Nanobody substitutions against Bacillales thioredoxin

Target, thioredoxin from Bacillales: MQEYVELTELLTDIEGHPLSLLFIKTANCGVCDVTYVRTVELLKQYPQVKSMVASMEKMPNLSGEFLVFTAPAILLFMDGKEVFRQARFVSFDKLENVLKLTVDAT

Starting nanobody: QVQLQESGGGLVQPGGSLRLSCAASGFTFDDAAMSWVRQAPGEGREWVSDINWNGKLKFYADSVKGRFTIARDNVKNTLYLLMDSLKSDDTAVYYCARPKFSIPGEDLDDLDHWGQGTQVTVSS

Predicted structure:
Amino acid sequence: MQEYVELTELLTDIEGHPLSLLFIKTANCGVCDVTYVRTVELLKQYPQVKSMVASMEKMPNLSGEFLVFTAPAILLFMDGKEVFRQARFVSFDKLENVLKLTVDAT
Amino acid sequence: QVQLQESGGGLVQPGGSLRLSCAASGFTFDDAAMSWVRQAPGEGREWVSDINWNGKLKFYADSVKGRFTIARDNVKNTLYLLMDSLKSDDTAVYYCARPKFSIPGEDLDDLDHWGQGTQVTVSS
């Protein structure tokens, strides 16, 4: 995934891609690390999706922009508009279903 | 103030059909994702289905796939759940709910407004 530290660049790239996924993490979070690895593996099947990662510590205004206060969080955008989110507990079955349907809709 | 009012529940035999409706007011309905959630007697709440703002993306729990259809009418501000091939396991109170943001994950805390529910009873 491409790492972002500047909110403006992140928002520009969300708007600039038909499909994008934002992974939000914190430091010293074992659940984030496990979830990140699984998300990277899943996204290998969906190269159409722009994959992005941001850290709450490196981008302090991230939480206020997306109203995300727990990690890990996964947000999916279609044409710049949020269509799906999971926070804290990620269901990869639902995430894969959503990825498949959003790719098929674009 | 957001209002969600379910209707269309009732008693039906196994294999029967029902259509649930949810009248929505107090928010911009065509900007919002919507969800159906059910609660069987003595059990926790179970996510059933989601639909995005324009109706192009529809999601179903495995327990209802192929039998239930979610739909919306953005002119009438109404959400629907079409239930076919009903089983006794489908007996529950069915709630219309609005996600805080978008199609939610497994966490029902992502739903910020709930209707009062409509009872569906499937018995022989």

All structures and binding effects here are computed rather than measured, and may be mistaken.

1. The first candidate is p.Ile103Thr/p.Asp107Glu, both in CDR3. Binder Ile103 rests against target Val83 and shares a backbone hydrogen bond with it; Asp107 has no steady contact. Predicted binding is about unchanged, so the starting design remains the current lead. Thr103 lies along target Glu82, Val83 and Phe84 without the backbone bond, and binder Ser102 loses its hydrogen bonds. Broader packing may offset these losses.

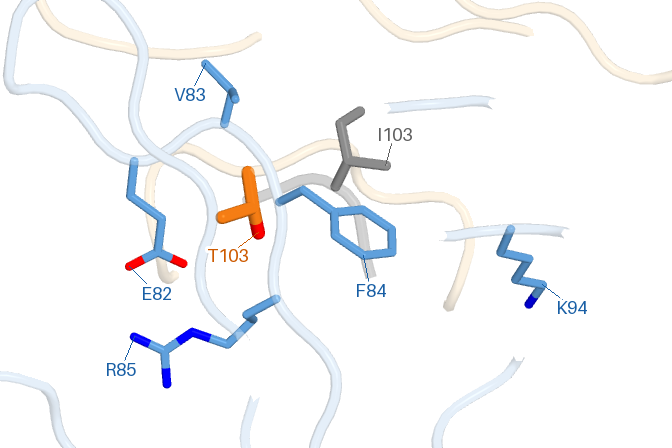
p.Ile103Thr, with the old side chain gray and the new one orange, beside target Glu82, Val83 and Phe84 in blue. Throughout, dashed lines are the polar contacts of just the one model drawn; the text follows the consensus of the predictions, so the two can differ.

2. In p.Phe59Thr/p.Ser102Gly, the CDR2 phenylalanine starts against helical target residues Val98 and Leu101, while the CDR3 serine hydrogen-bonds to target Glu82 and the Phe84 backbone. The candidate comes out ahead in the prediction and becomes the current lead. Both new residues only graze the target, but binder Lys56 gains a salt bridge to target Asp79. Smaller side chains may let the loops settle more favorably.

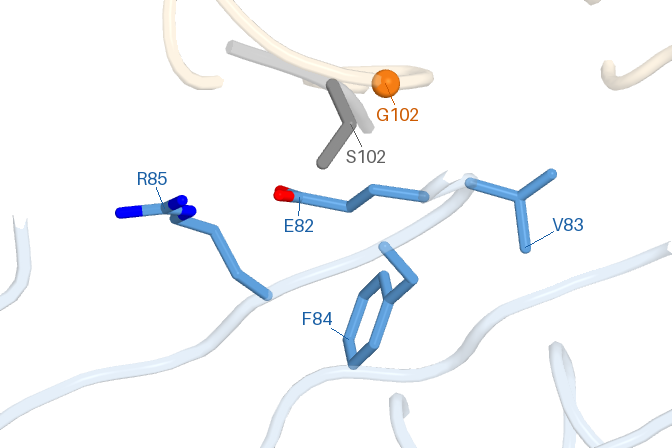
p.Ser102Gly beside target Glu82, Val83 and Phe84.

3. Next, p.Phe101Asp/p.Ile103Leu replaces the CDR3 ring lying against target Leu67 and Arg85, and the residue backbone-bonded to target Val83. The pair is predicted to weaken binding greatly and is dropped. No reliable bound arrangement emerges, so contacts cannot explain the result, though a charged side chain is plausibly a poor neighbor for leucine.

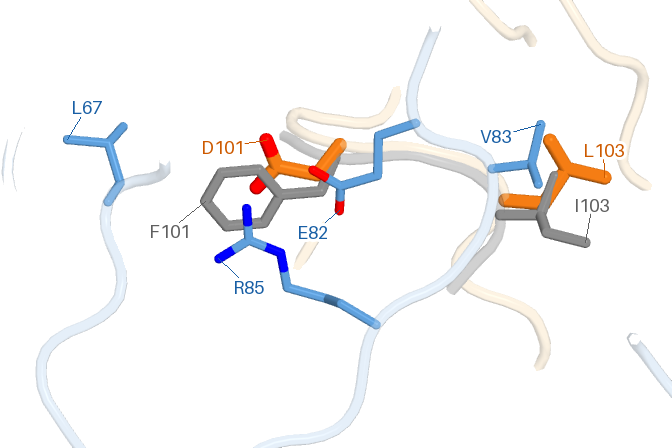
p.Phe101Asp/p.Ile103Leu with target Leu67, Val83 and Arg85.

4. The substitutions p.Pro104Ile/p.Gly105Glu alter two CDR3 residues with no steady target contact in the current lead. They are predicted to strengthen binding and are carried forward. Ile104 still has no steady partner, but Glu105 meets target Phe84 and Val98, hydrogen-bonds to Asn97 and bonds through its backbone to Lys94. Binder Ile103 also reaches target Phe84 and Val98. The gain may reflect the glutamate's reach, a loop reshaped without proline, or both.

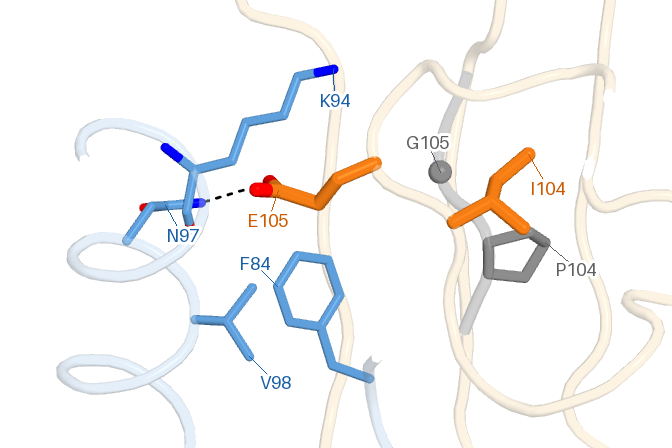
p.Pro104Ile/p.Gly105Glu with target Phe84, Lys94, Asn97 and Val98.

5. Two aromatic residues change in p.Trp53His/p.Phe101Gln: the CDR2 tryptophan covers target Met78, Lys81 and Val83, and the phenylalanine covers target Leu67 and Arg85. This candidate falls far behind in the prediction and is discarded. His53 retains only Lys81, while Gln101 hydrogen-bonds to Arg85 but leaves Leu67. The polar bond apparently cannot repay the lost hydrophobic contact.

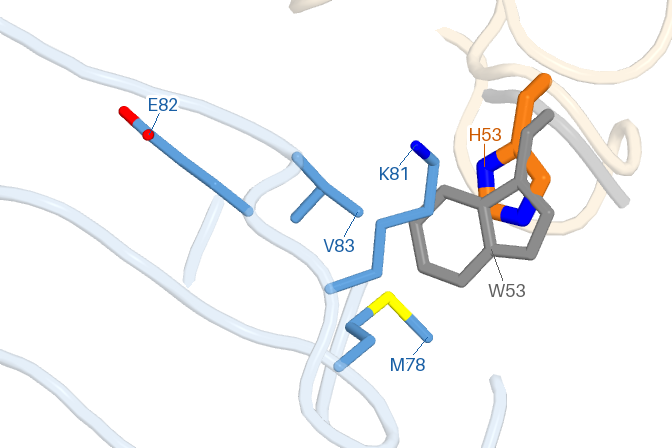
p.Trp53His beside target Met78, Lys81 and Val83.

6. In CDR2, p.Asn52Tyr/p.Lys58Phe replaces an asparagine that skims target Met78 and Val83 and a lysine that skims target Leu101. Predicted binding weakens, and the current lead stands. Phe58 stays peripheral, while Tyr52 settles against target Met78, Glu82 and Val83 and bonds to the Lys81 backbone. Binder Trp53 loses its hold on Met78 and Val83, suggesting that the adjacent rings compete for one surface.

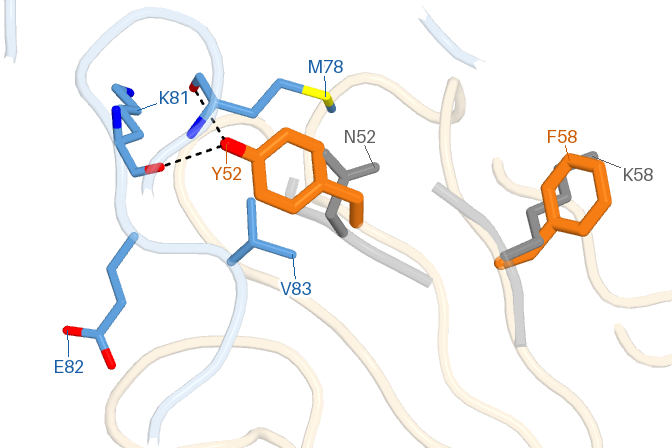
p.Asn52Tyr/p.Lys58Phe with target Met78, Lys81, Glu82 and Val83.

7. Candidate p.Thr59Tyr/p.Ile104Pro changes a threonine now resting on target Leu101 and an isoleucine without steady contact. It comes out far behind in the prediction and is not kept. Tyr59 adds target Val98, but binder Ile103 leaves target Phe84 and Val98, and binder Glu105 loses its backbone bond to target Lys94. The ring may crowd CDR3, or proline may restrict its shape.

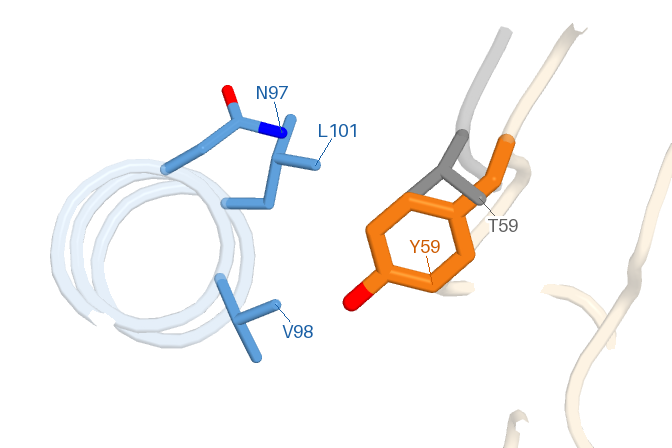
p.Thr59Tyr beside target Asn97, Val98 and Leu101.

8. With p.Trp53Tyr/p.Glu106Lys, the tryptophan over target Met78, Lys81 and Val83 changes along with a CDR3 glutamate salt-bridged to target Lys94. The combination is predicted to weaken binding and is set aside. Tyr53 holds only Lys81, and Lys106 hardly reaches Lys94. Both the smaller ring and repulsion between the lysines could contribute.

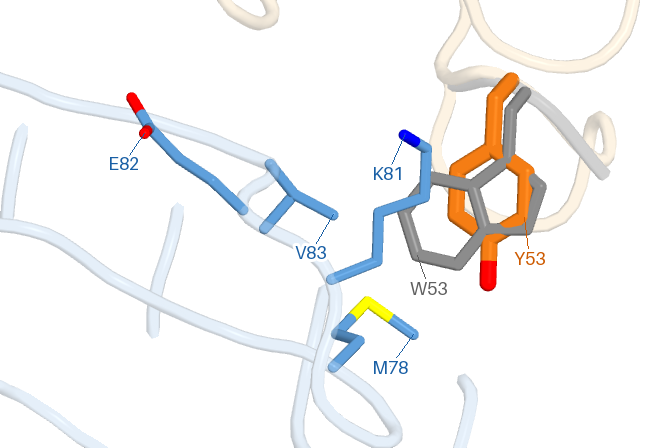
p.Trp53Tyr beside target Met78, Lys81 and Val83.

9. The pair p.Thr59Phe/p.Gly102Ser restores two starting residues, where threonine touches target Leu101 and glycine brushes the target strand from Glu82 to Phe84. The prediction puts it behind, so the current lead stays. Phe59 regains target Val98 and Ser102 bonds to target Glu82 again, but binder Glu105 loses Val98 and binder Glu106 loses its salt bridge. The restored contacts seem to come at the expense of others along CDR3.

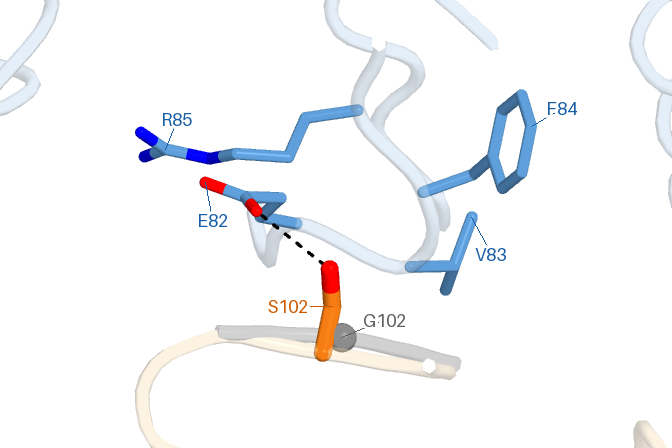
p.Gly102Ser beside target Glu82, Val83 and Phe84.

10. Candidate p.Trp53Tyr/p.Glu105Leu replaces the tryptophan on target Met78, Lys81 and Val83 and the glutamate engaging target Phe84, Lys94, Asn97 and Val98. It comes out about level in the prediction and is not adopted. Tyr53 again keeps only Lys81; Leu105 leans on Phe84 and Lys94 without hydrogen bonds. The contacts do not explain why these losses cost so little.

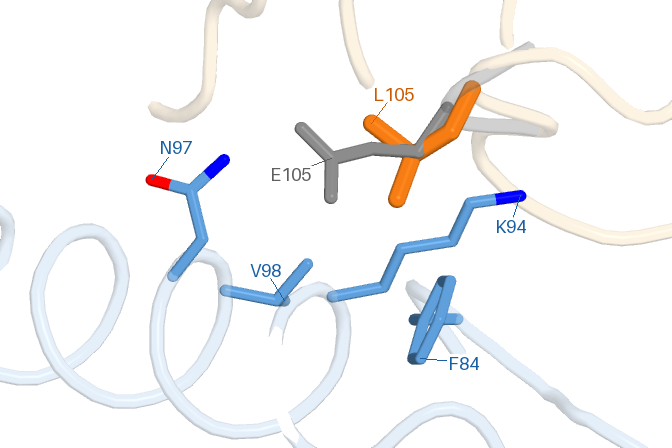
p.Glu105Leu with target Phe84, Lys94, Asn97 and Val98.

11. In p.Phe101Gly/p.Gly102Ser, the ring against target Leu67 and Arg85 is removed, and the glycine skimming target Glu82 to Phe84 gains a side chain. Predicted binding weakens sharply, and neither substitution is kept. Neither new residue holds a steady contact, and the backbone bonds to target Val83 and Lys94 disappear. The phenylalanine may therefore help position the rest of the loop.

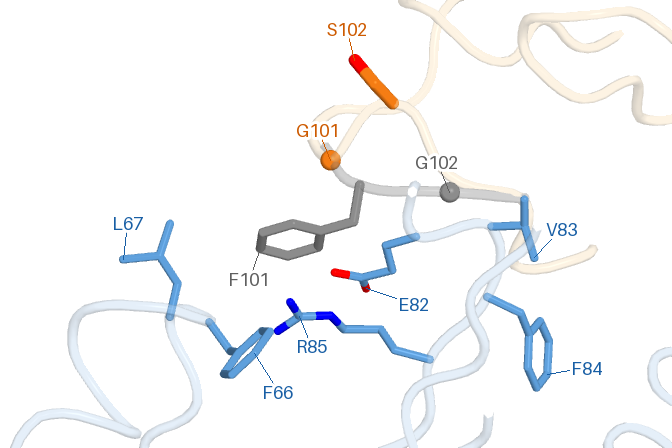
p.Phe101Gly/p.Gly102Ser with target Leu67, Glu82, Val83 and Arg85.

12. The substitutions p.Ile103Pro/p.Glu105Leu affect two residues that share target Phe84 and Val98 and make backbone bonds to target Val83 and Lys94, respectively. The candidate lands far behind in the prediction and is dropped. Pro103 touches Val83, the backbone bond passes to binder Ile104, and Leu105 scarcely meets the target. Proline has no amide hydrogen to donate, which may shift the loop's alignment with the strand.

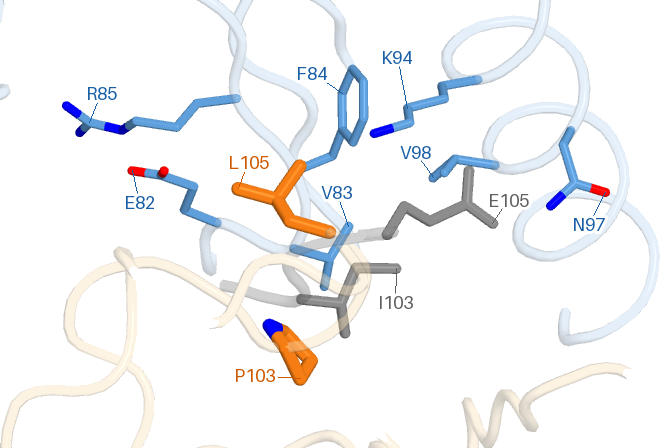
p.Ile103Pro/p.Glu105Leu with target Val83, Phe84, Lys94 and Val98.

13. Within CDR3, p.Glu106Gly/p.Asp110Glu replaces the glutamate salt-bridged to target Lys94 and an aspartate with no steady contact. The pair is predicted to strengthen binding, making this the current lead. Gly106 only brushes Lys94 and Glu110 finds no steady partner, but binder Glu105 now lies against that lysine. An exposed salt bridge can be worth little, and glycine's flexibility may help its neighbor fit.

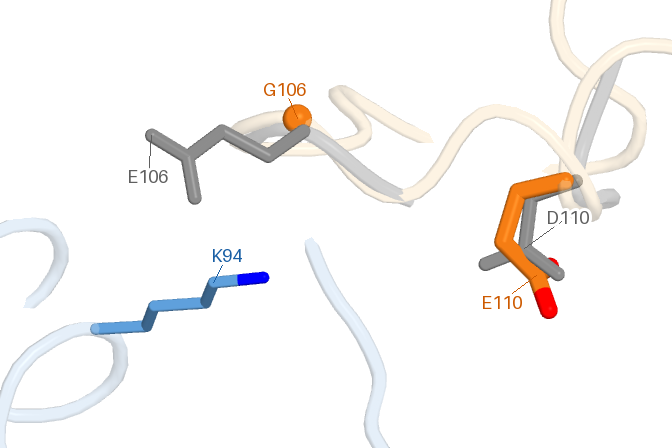
p.Glu106Gly/p.Asp110Glu with target Lys94.

14. Candidate p.Lys56Ala/p.Phe101Val shortens the CDR2 lysine that touches target Met78 and pairs with Asp79, and replaces the ring on target Leu67 and Arg85. It comes out far behind in the prediction and is discarded. Ala56 makes only glancing contacts, and Val101 meets target Glu82 instead of the ring's partners. Either the lost charge pair or the lost aromatic packing could be responsible.

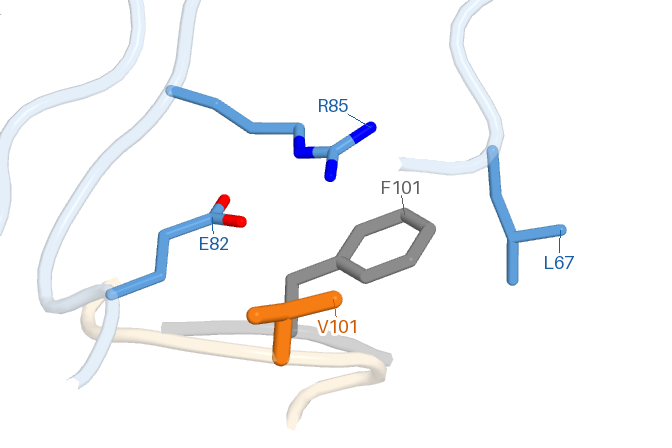
p.Phe101Val with target Leu67, Glu82 and Arg85.

15. Next, p.Trp53Tyr/p.Glu105Gly changes the tryptophan covering target Met78, Lys81 and Val83 and the glutamate spanning target Phe84, Lys94, Asn97 and Val98. Binding is predicted to weaken, leaving the current lead in place. Tyr53 keeps only Lys81, Gly105 makes little contact, and binder Ile103 loses its backbone bond. Since Tyr53 with Leu105 is neutral in an earlier lead, a substantial side chain at 105 probably helps.

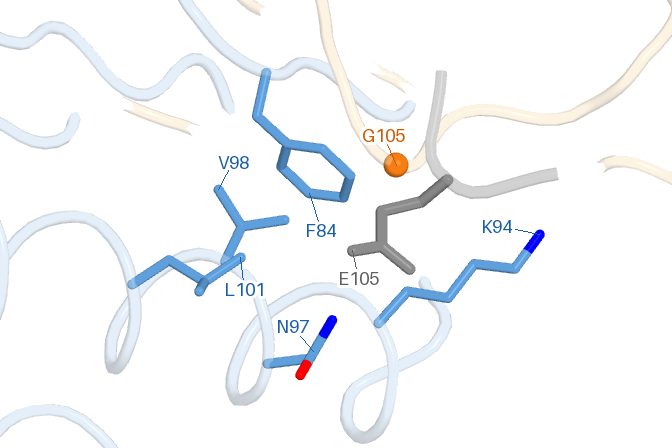
p.Glu105Gly with target Phe84, Lys94, Asn97 and Val98.

16. In p.Gly102Phe/p.Ile103Gln, the glycine initially skims the target strand, while the isoleucine bonds to target Val83 and nestles against Phe84 and Val98. The prediction places this candidate far behind, and it is dropped. Phe102 reaches Val83, but Gln103 has no steady contact and binder Phe101 loses target Leu67. Added bulk beside the strand, or a polar group at a hydrophobic patch, may dislodge CDR3.

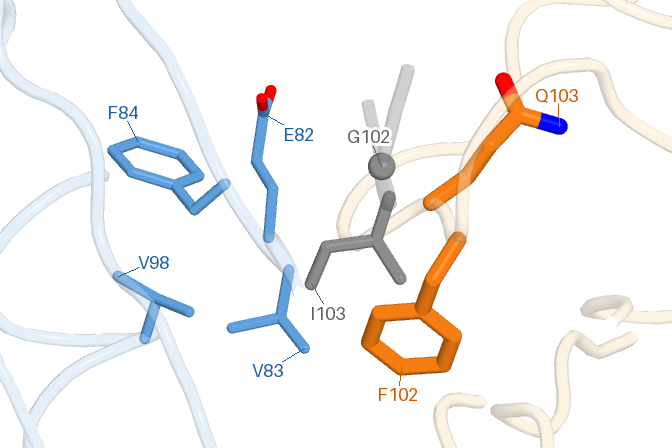
p.Gly102Phe/p.Ile103Gln with target Val83, Phe84 and Val98.

17. The pair p.Lys58Ile/p.Phe101Met exchanges a lysine grazing target Leu101 and the ring against target Leu67 and Arg85. It is predicted to weaken binding greatly and is not kept. Ile58 remains marginal, while Met101 trades both partners for target Glu82. This suggests that hydrophobicity alone cannot substitute for a flat ring here.

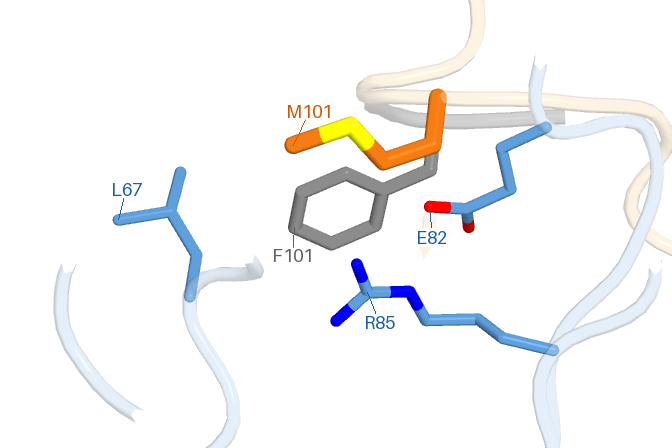
p.Phe101Met with target Leu67, Glu82 and Arg85.

18. In CDR2, p.Leu57Phe/p.Thr59Ala replaces a leucine set against target Val83, Leu101 and Thr102, and a threonine now just brushing target Leu101. The candidate comes out far behind in the prediction and is set aside. Ala59 stays marginal, while Phe57 swaps target Val83 for Val98. Binder Ile103 loses Val98 and binder Glu105 loses its bond to target Asn97, so the larger ring may intrude on CDR3.

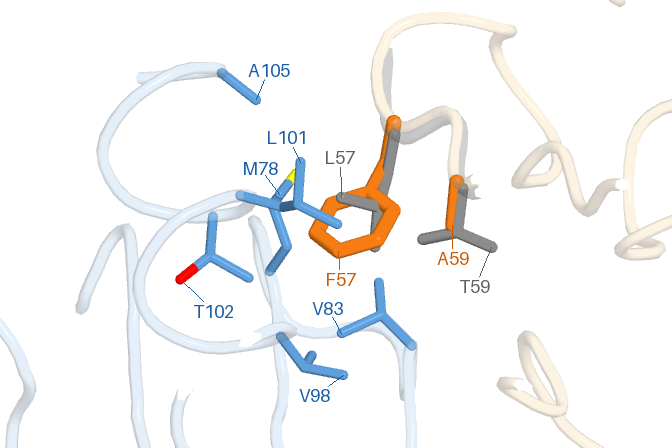
p.Leu57Phe/p.Thr59Ala with target Val83, Val98, Leu101 and Thr102.

The best design overall is candidate 13, carrying p.Phe59Thr/p.Ser102Gly/p.Pro104Ile/p.Gly105Glu/p.Glu106Gly/p.Asp110Glu. It comes out far ahead of the start in the prediction, with a confidently modelled interface.

Final nanobody: QVQLQESGGGLVQPGGSLRLSCAASGFTFDDAAMSWVRQAPGEGREWVSDINWNGKLKTYADSVKGRFTIARDNVKNTLYLLMDSLKSDDTAVYYCARPKFGIIEGDLDELDHWGQGTQVTVSS

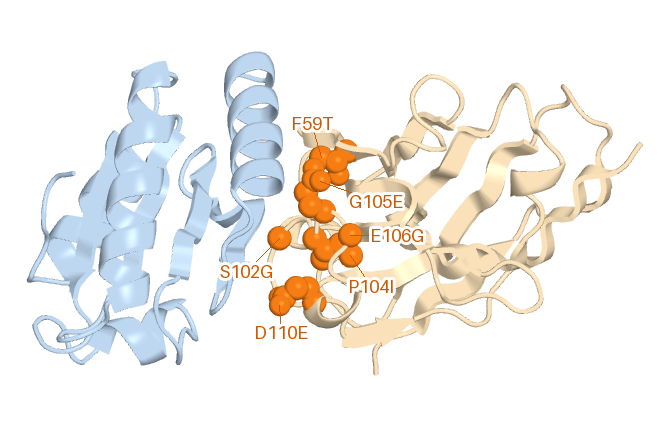
The final complex, with the target pale blue, the binder pale orange and side chains that differ from the start as orange spheres.

The predictions favor a binder that follows the target strand around Val83 and reaches the neighboring helix. In CDR3, they favor aromatic Phe101 against target Leu67 and Arg85, and hydrophobic Ile103 against target Phe84 and Val98, its backbone bonded to Val83. Binder position 105 appears to need enough length to reach target Phe84 and Lys94; glutamate adds hydrogen bonding, though leucine can be tolerated. In CDR2, the favored residues are broad Trp53 over target Met78, Lys81 and Val83, positive Lys56 beside target Asp79, and aliphatic Leu57 between strand and helix. Small residues at binder positions 59, 102 and 106 seem to let these contacts form.

The predictions discourage replacing binder Phe101, adding rings at 52, 57, 59 or 102, and placing proline at 103 or 104 or lysine at 106. Because every candidate pairs two substitutions, each single-position preference remains an inference.